The target is a probable Fe(2+)-trafficking protein from Anaeromyxobacter sp., and the binder is a nanobody.

Target sequence: MARMVMCKKLGKELPGLTFKPFPNELGQRIYDSVSQDAWKLWLEHFKMIMNEYRLSPADPRSQEILYQQAEQFFFSEGAQLPPDYRPPRSKG

Starting nanobody: QLQLVESGGGLVQAGGSMRLSCAASRNIDLYFMGWHRQAPGKQRELVAKIIDGRTNYADSVKGRFTISRDNTKNTVYLQMNSLKVEDTAVYYCAALNMNTIQAYWGQGTQVTVSS

The two are predicted to dock like this:
């Protein structure tokens, strides 16, 4: 049975992550309050960031920027989405 | 722990072609992949990356280099065509874990382009 969280991003009770994503306080906060569904939305946003910016996968500065973007995505004011939100489909 | 091992480097004449491979020690589905290079006396620079099937290249290699990945073989490739002496460098495979933002590097493979 999946661990349920009150998902901060989607505003309803949903299955939480099965792993802690970051080895820091932000990661614990996400583990406690972000659902698997909201995490999938973040991964799409993350892909967009990596494609649109000159971020190097292995550059430590890129990693700190990415942590900040994740924090803003989940927890900034106005970040909550409607409970049944689905992202637009992307074309491959 | 992800381990990355590059191969395929060596000596090549200007105008020639070479294909680098990067073998990963486990499944790479959850990793963004890229190639970097470091020429003597220079900083390491991003050469190519592949994010969700979309490729991006440094301006200096556009049209000449192609990154690809084969997740079934846990392998990433860099096809390098129309090589120039300026492409001489150690080439590094890099991976970024999508879930942790943890980065991993290979040990590098030397590419030397002679005139």
């Amino acid at each position: 049975m999946a661990r349920m969280v009150m998902c901060k991003k989607l505003g309803k009770e949903l299955p939480g992550l099965t792993f802690k994503p970051f080895p820091n306080e932000l990661g614990q906060r996400i583990y406690d309050s972000v659902s698997q569904d909201a995490w999938k939305l973040w991964l799409e946003h993350f892909k967009m960031i990596m494609n649109e910016y000159r971020l190097s996968p292995a550059d430590p500065r890129s990693q700190e920027i990415l942590y900040q973007q994740a924090e803003q995505f989940f927890f900034s004011e106005g970040a909550q989405l409607p409970p049944d939100y689905r992202p637009p489909r992307s074309k491959g | 722990q992800l381990q990355l091992v590059e191969s395929g480097g060596g000596l090549v004449q200007a105008g020639g072609s070479m294909r680098l491979s990067c073998a990963a020690s486990r499944n790479i589905d959850l990793y963004f992949m890229g190639w970097h290079r470091q020429a003597p006396g220079k900083q390491r620079e991003l050469v190519a990356k592949i994010i969700d099937g979309r490729t991006n290249y440094a301006d200096s290699v556009k049209g000449r280099f192609t990154i690809s990945r084969d997740n079934t073989k846990n392998t990433v490739y860099l096809q390098m065509n129309s090589l120039k002496v300026e492409d001489t460098a150690v080439y590094y495979c890099a991976a970024l874990n999508m879930n942790t933002i943890q980065a991993y590097w290979g040990q590098g493979t030397q590419v030397t382009v002679s005139s």

Numbering is sequential along each chain and follows no antibody scheme. The site on the target combines helical residues, including Trp39, Phe46, Lys47, Met50, Gln63, Leu66 and Tyr67, with loops around Phe22 and from Tyr53 to Ala58. All structures and changes in binding below are predictions, and none comes from measurement. Each step mutates the baseline, the best nanobody so far.

## Step 1: M98V and I101L

In CDR3, Met98 grazes target Trp39, Leu43 and Phe46, while Ile101 packs against target Phe22, Phe46, Gln63, Leu66 and Tyr67. The pair of mutations is computed to be unfavorable and is dropped. Val98 rests on target Leu43 and Phe46, and Leu101 keeps the isoleucine's partners, so these contacts do not explain the loss.

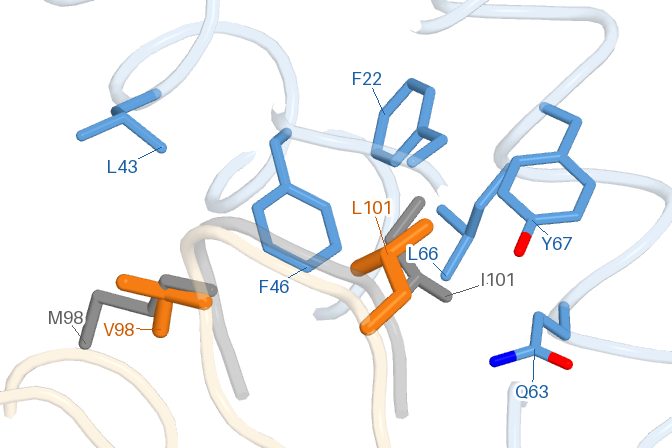
M98V and I101L near target Phe22, Leu43 and Phe46, with old side chains gray, new ones orange and target residues blue. Here and below, any dashes link polar atoms that lie close in one sampled model; the text goes by what most predictions agree on, which may be fewer bonds.

## Step 2: F32V and I51L

Phe32 in CDR1 lies against target Phe46, Lys47 and Met50, and Ile51 in CDR2 against target Lys47, Met50 and Asn51. Together the mutations are computed to be favorable, and both enter the baseline. Val32 meets target Phe46, Met50 and Pro57, while Leu51 keeps Lys47 and Met50. The compact valine may fit this nonpolar patch better, though the two effects cannot be separated.

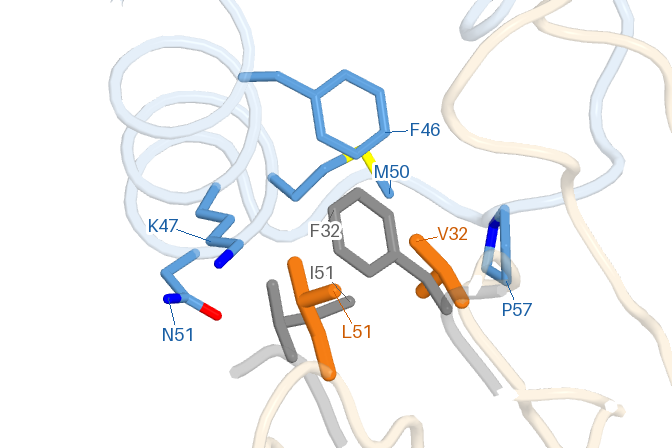
F32V and I51L beside target Phe46, Lys47, Met50 and Pro57.

## Step 3: V32W

Tryptophan replaces Val32, which touches target Phe46, Met50 and Pro57. This is computed to be strongly unfavorable, so valine stays. The indole also reaches target Leu55 and Ser56, but backbone hydrogen bonds from binder Tyr57 and Thr100 disappear. Its bulk probably disturbs how the neighboring loops sit.

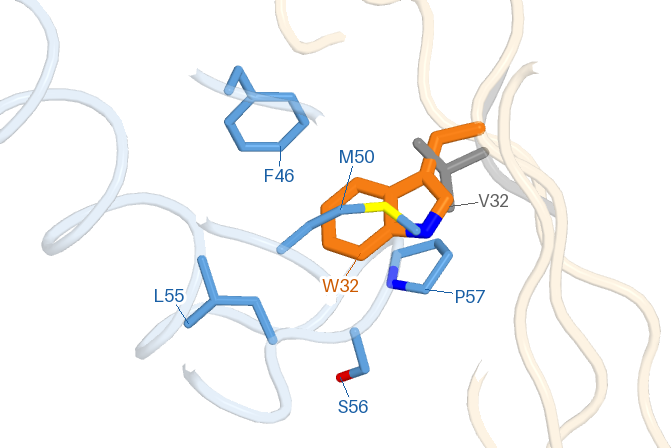
V32W among target Phe46, Met50, Leu55 and Pro57.

## Step 4: R54G and A103W

Binder Arg54 in CDR2 leans on target Asn51, and Ala103 in CDR3 on target Ala58. The computed effect is very unfavorable, and neither mutation is kept. Gly54 hardly reaches its partner, and Trp103 lies on target Ser56 and Pro57. Binder Val32 loses target Met50 and Pro57, which could reflect crowding by the tryptophan or a looser CDR2.

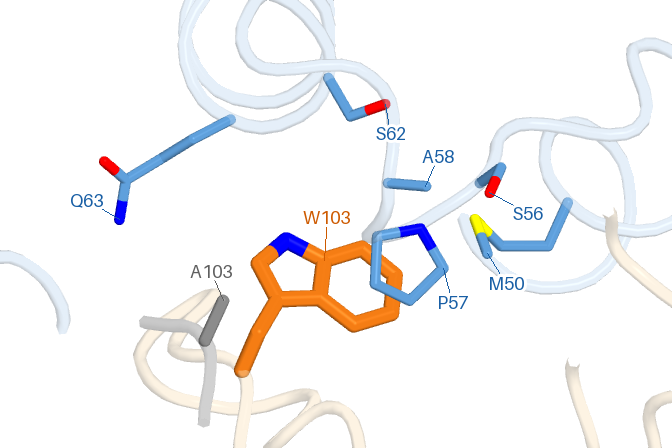
A103W near target Ser56, Pro57 and Ala58.

## Step 5: N56H and N97D

Asn56 in CDR2 brushes target Asn51, and Asn97 in CDR3 has no lasting contact. The pair is computed to be neutral, leaving the baseline as it is. His56 packs against target Arg54, which loses its salt bridge to binder Asp59, so gain and loss may cancel. Asp97 remains unengaged.

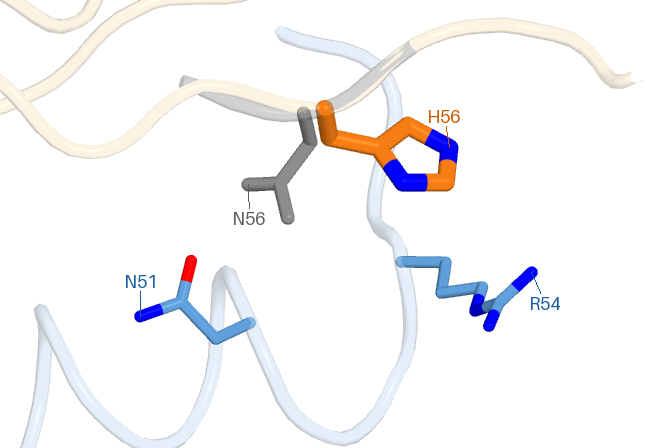
N56H beside target Asn51 and Arg54.

## Step 6: L30N and Q102L

Leu30 in CDR1 makes no consistent contact, and Gln102 in CDR3 only skims target Pro23 and Gln63. A slightly favorable change is computed, and both mutations carry forward. Asn30 stays off the target, while Leu102 packs against target Pro23 and the backbone of binder Ile101 bonds to target Gln63. Leucine plausibly suits the nonpolar proline ring.

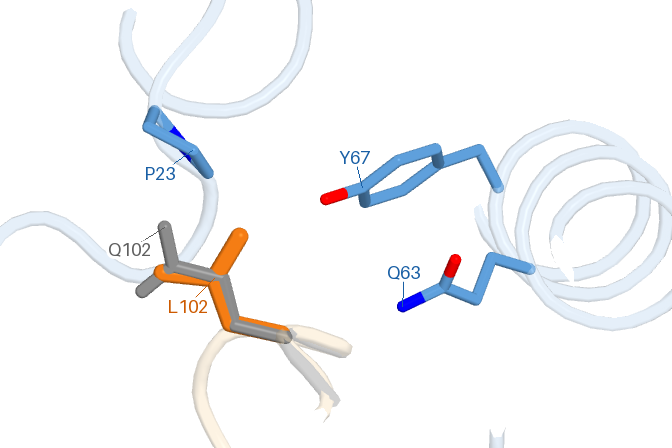
Q102L with target Pro23, Gln63 and Tyr67.

## Step 7: Y57E

The side chain of Tyr57 in CDR2 makes only glancing contact with target Arg54. Glutamate is computed to make little difference and is not adopted. It is just as marginal a partner for the arginine, which may be why the opposite charge brings no benefit.

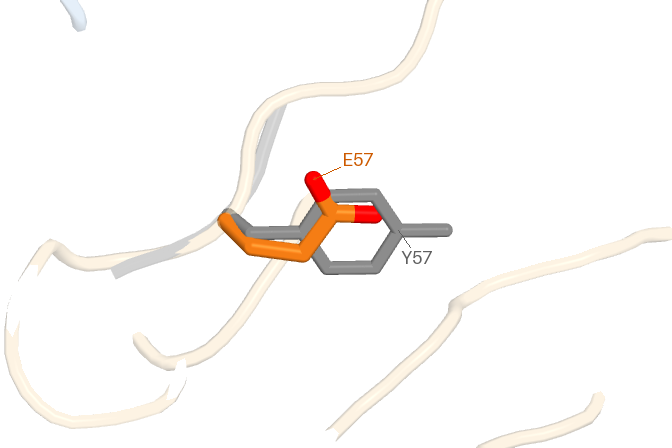
Y57E, with no target residue near enough to draw.

## Step 8: M98D

Aspartate replaces binder Met98, which rests on target Phe46. The mutation is computed to be strongly unfavorable and is discarded. The complex can no longer be modelled reliably, so no new contacts can be read. One possible cause is the cost of stripping water from a charge beside an aromatic ring.

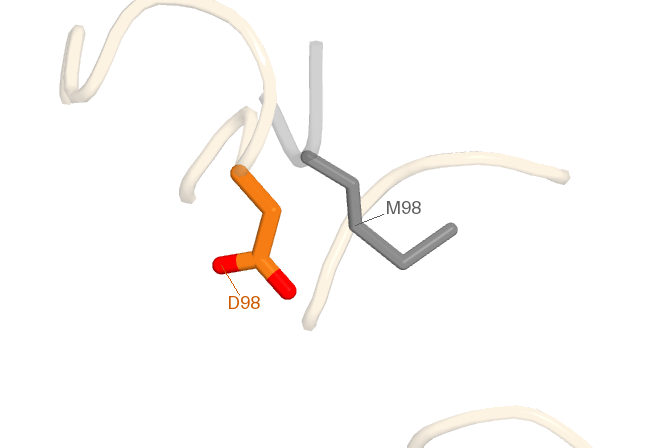
M98D, with the old binder overlaid on the new pose and no target residue near enough to draw.

## Step 9: L102Q

Binder Leu102, on target Pro23, reverts to glutamine while Asn30 remains. The reversal is computed to be slightly unfavorable, so leucine stays. Gln102 still meets the proline, but binder Ile101 loses its backbone bond to target Gln63. This single mutation supports a small contribution from leucine in step 6.

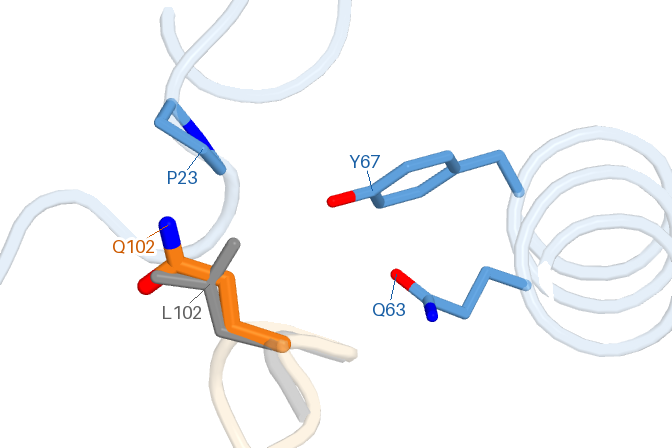
L102Q with target Pro23, Gln63 and Tyr67.

## Step 10: N97D

Binder Asn97, which has no stable partner on the target, now changes alone. Computed binding is essentially unchanged, and the baseline holds. Asp97 finds no partner either, which probably explains why the charge is tolerated here.

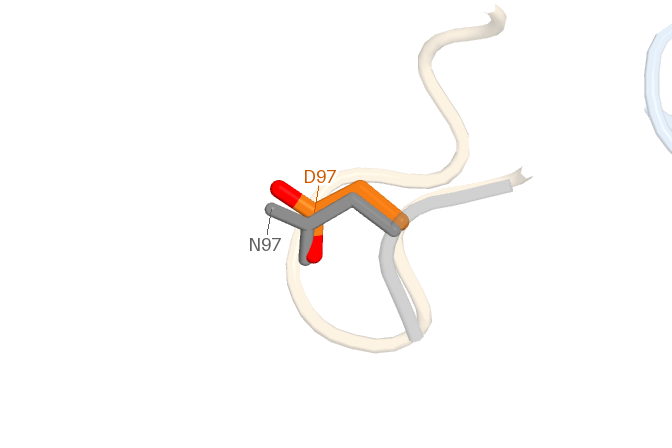
N97D, with no target residue within drawing range.

## Step 11: L96W and I101S

In CDR3, Leu96 touches target Phe46 and Pro57, and Ile101 sits among target Phe22, Gln63, Leu66 and Tyr67. The combination is computed to be highly unfavorable and is set aside. Trp96 adds target Met50 and Leu66, but Ser101 retains only Phe22 and loses the backbone bond to Gln63. A small polar residue likely leaves this hydrophobic pocket underfilled.

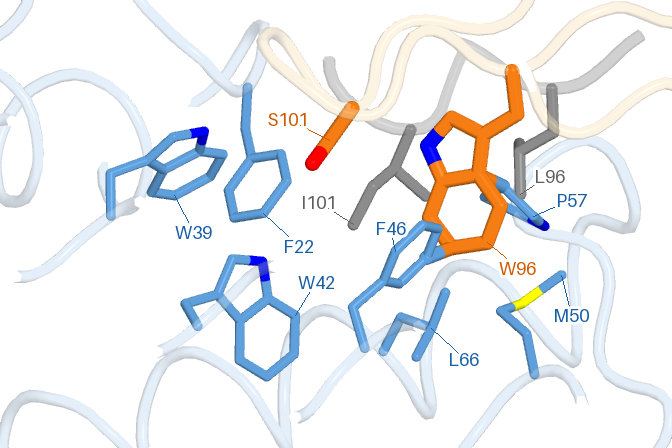
L96W and I101S among target Phe22, Phe46, Met50, Pro57 and Leu66.

## Step 12: L96F and I101A

The same binder residues change, Leu96 on target Phe46 and Pro57, and Ile101 in its pocket. Again the computed result is strongly unfavorable, and the baseline stands. Phe96 adds target Ser62 and Leu66, whereas Ala101 gives up Phe22 and Leu66. Shortening residue 101 is the suspected cause, though it is not isolated.

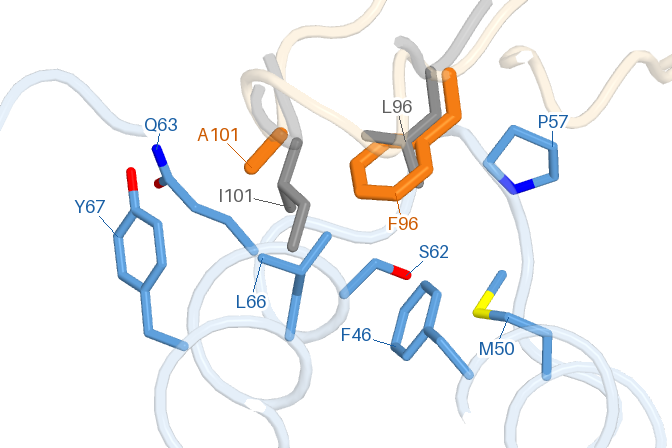
L96F and I101A near target Phe46, Pro57, Gln63 and Tyr67.

## Step 13: V32F and I101L

Binder Val32 contacts target Phe46, Met50 and Pro57, and binder Ile101 contacts target Phe22, Gln63, Leu66 and Tyr67. By a wide margin, the mutations are computed to be unfavorable, and both are dropped. Phe32 keeps the valine's partners, Leu101 stops packing against target Gln63, and binder Lys49 loses its bond to target Leu55. Bulk at position 32 may contribute, as in step 3.

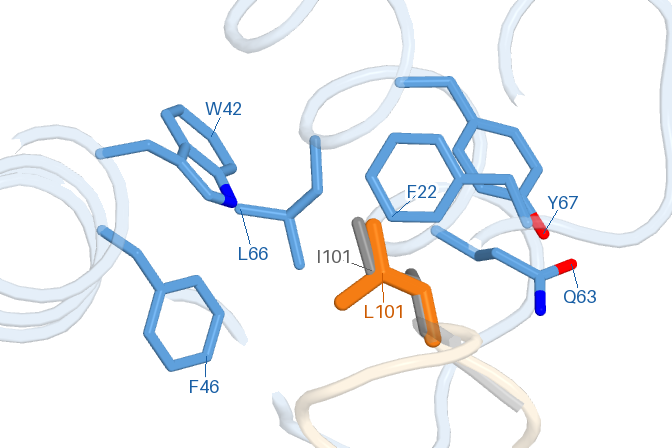
I101L among target Phe22, Gln63, Leu66 and Tyr67.

## Step 14: N99Q

Asn99 in CDR3 lies on target Phe19 and hydrogen-bonds to target Trp39. Lengthening it to glutamine is computed to be unfavorable, so asparagine remains. Gln99 keeps the packing but loses the bond, suggesting that the extra methylene carries the amide out of position.

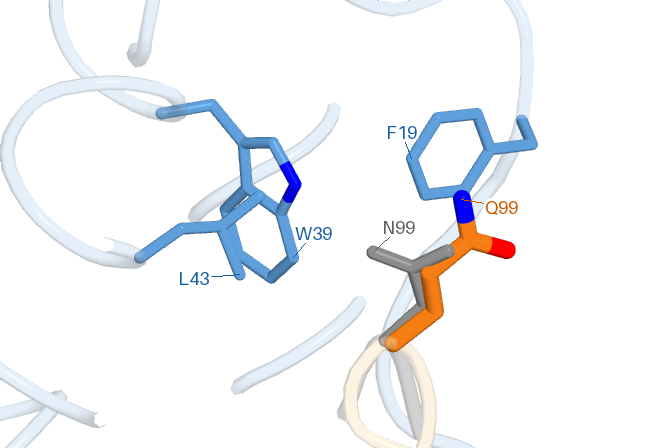
N99Q beside target Phe19, Trp39 and Leu43.

## Step 15: L96W

Binder Leu96, against target Phe46 and Pro57, becomes tryptophan with Ile101 left in place. This is computed to be slightly favorable and joins the baseline. Trp96 spans target Met50, Leu55, Ser56, Pro57, Ser62 and Leu66. Its broad ring probably gains more than binder Val32 and Leu46 give up at target Pro57. The result also points to serine as the liability in step 11.

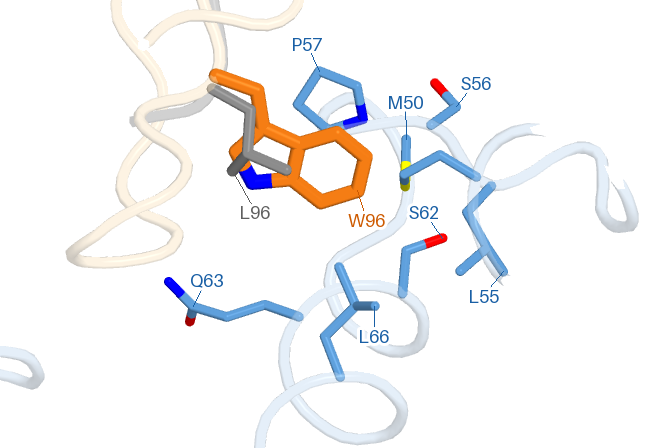
L96W among target Met50, Leu55, Pro57, Ser62 and Leu66.

## Step 16: W96L and I101L

Binder Trp96 covers target Met50, Leu66 and the Pro57 loop, next to the pocket that holds binder Ile101. Leucine at both positions is computed to be very unfavorable, and neither is retained. The nanobody shifts, with Leu96 touching only target Phe46 and Pro57, and Leu101 trading packing on Gln63 for Phe46. The loss outweighs the gain in step 15, so I101L probably shares the blame.

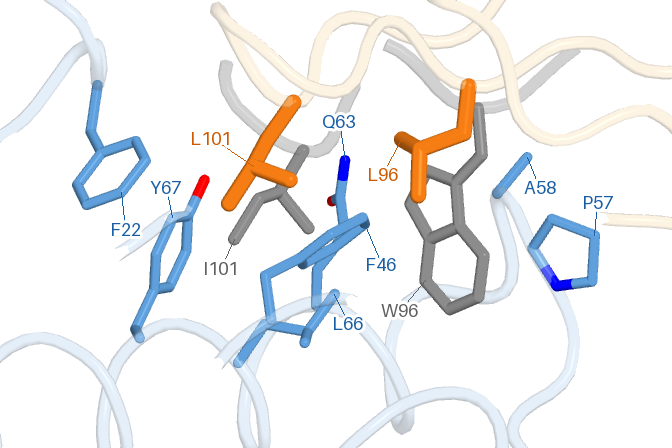
W96L and I101L near target Phe22, Phe46, Pro57 and Leu66.

## Step 17: I101H

Histidine replaces binder Ile101 among target Phe22, Gln63, Leu66 and Tyr67. On its own, this mutation is computed to be strongly unfavorable, and isoleucine stays. His101 keeps the backbone bond and reaches target Phe46, but no longer packs against Gln63 or Tyr67. The flat, polar imidazole seems a poor match for the pocket.

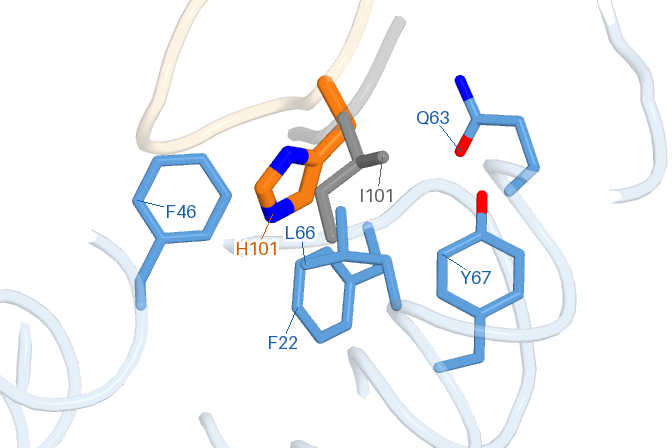
I101H with target Phe22, Phe46, Gln63, Leu66 and Tyr67.

## Step 18: R54I and I101L

Binder Arg54 touches target Asn51, and Ile101 fills its pocket with a backbone bond to target Gln63. The computed effect is about neutral, so the baseline is unchanged. Ile54 adds target Gly92, and Leu101 keeps the pocket contacts without the bond. A new backbone bond between binder Asn99 and target Phe22 may compensate.

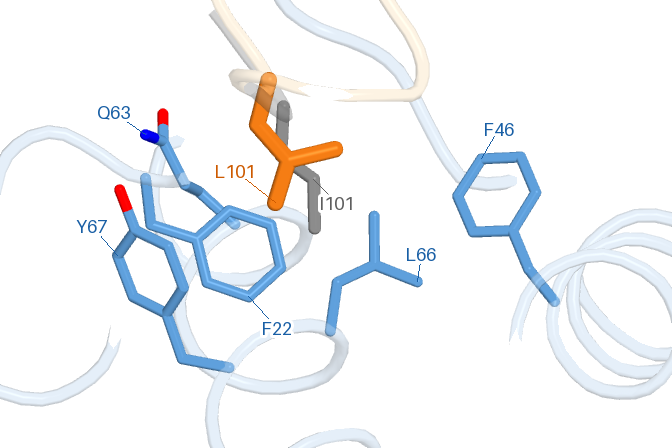
I101L beside target Phe22, Gln63, Leu66 and Tyr67.

## Step 19: A94F and I101Y

Ala94 in CDR3 scarcely reaches target Pro57, while Ile101 packs against target Phe22, Gln63, Leu66 and Tyr67. The pair is computed to be slightly unfavorable and is not kept. Phe94 remains peripheral. In a shifted pose, Tyr101 meets target Leu43, Phe46, Met50 and Leu66 and hydrogen-bonds to the Leu43 backbone. This may partly offset the loss of packing by binder Val32.

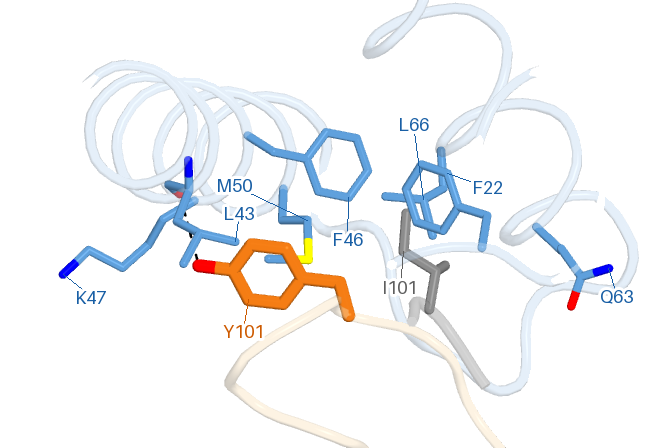
I101Y among target Leu43, Phe46, Met50 and Leu66.

## The final design

The best design is the baseline from step 15, carrying L30N, F32V, I51L, L96W and Q102L. Its binding is computed to be far more favorable than that of the starting nanobody, and its interface is modelled with confidence.

Final sequence: QLQLVESGGGLVQAGGSMRLSCAASRNIDNYVMGWHRQAPGKQRELVAKILDGRTNYADSVKGRFTISRDNTKNTVYLQMNSLKVEDTAVYYCAAWNMNTILAYWGQGTQVTVSS

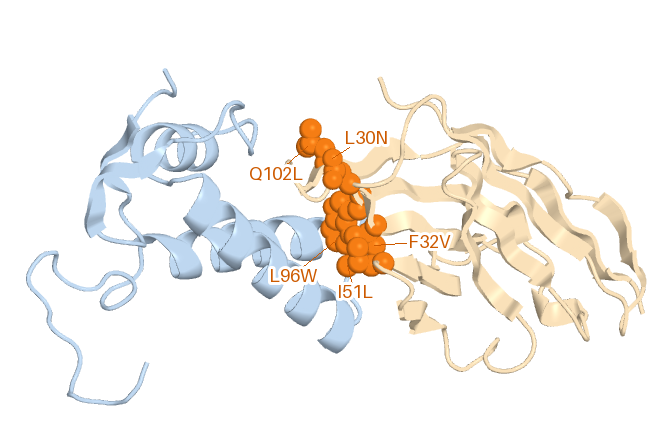
The whole final complex, with the target pale blue, the binder pale orange and side chains that differ from the start as orange spheres.

## What this target wants

The predictions favor a largely hydrophobic CDR3 face. Binder Ile101 fills the pocket formed by target Phe22, Gln63, Leu66 and Tyr67, and binder Met98 covers target Phe46. Smaller gains come from Trp96, across target Met50 and the Pro57 loop, and from Leu102 on target Pro23. Beside them, compact Val32 is favored in combination with Leu51.

Polar contacts surround this core. At binder position 99, asparagine is preferred to glutamine, apparently for its bond to target Trp39. The final model also has binder Lys49 bonding to the target backbone, and salt bridges from binder Asp52 and Asp59 to target Lys47 and Arg54, respectively, although no step mutates these three binder residues.

The predictions disfavor tryptophan at binder position 32, aspartate at 98 and histidine at 101, as well as R54G paired with A103W. Small residues at 101 also appear costly, and leucine there, tried only alongside other mutations, is neutral at best. The mutations tried at binder positions 56, 57 and 97 make little computed difference.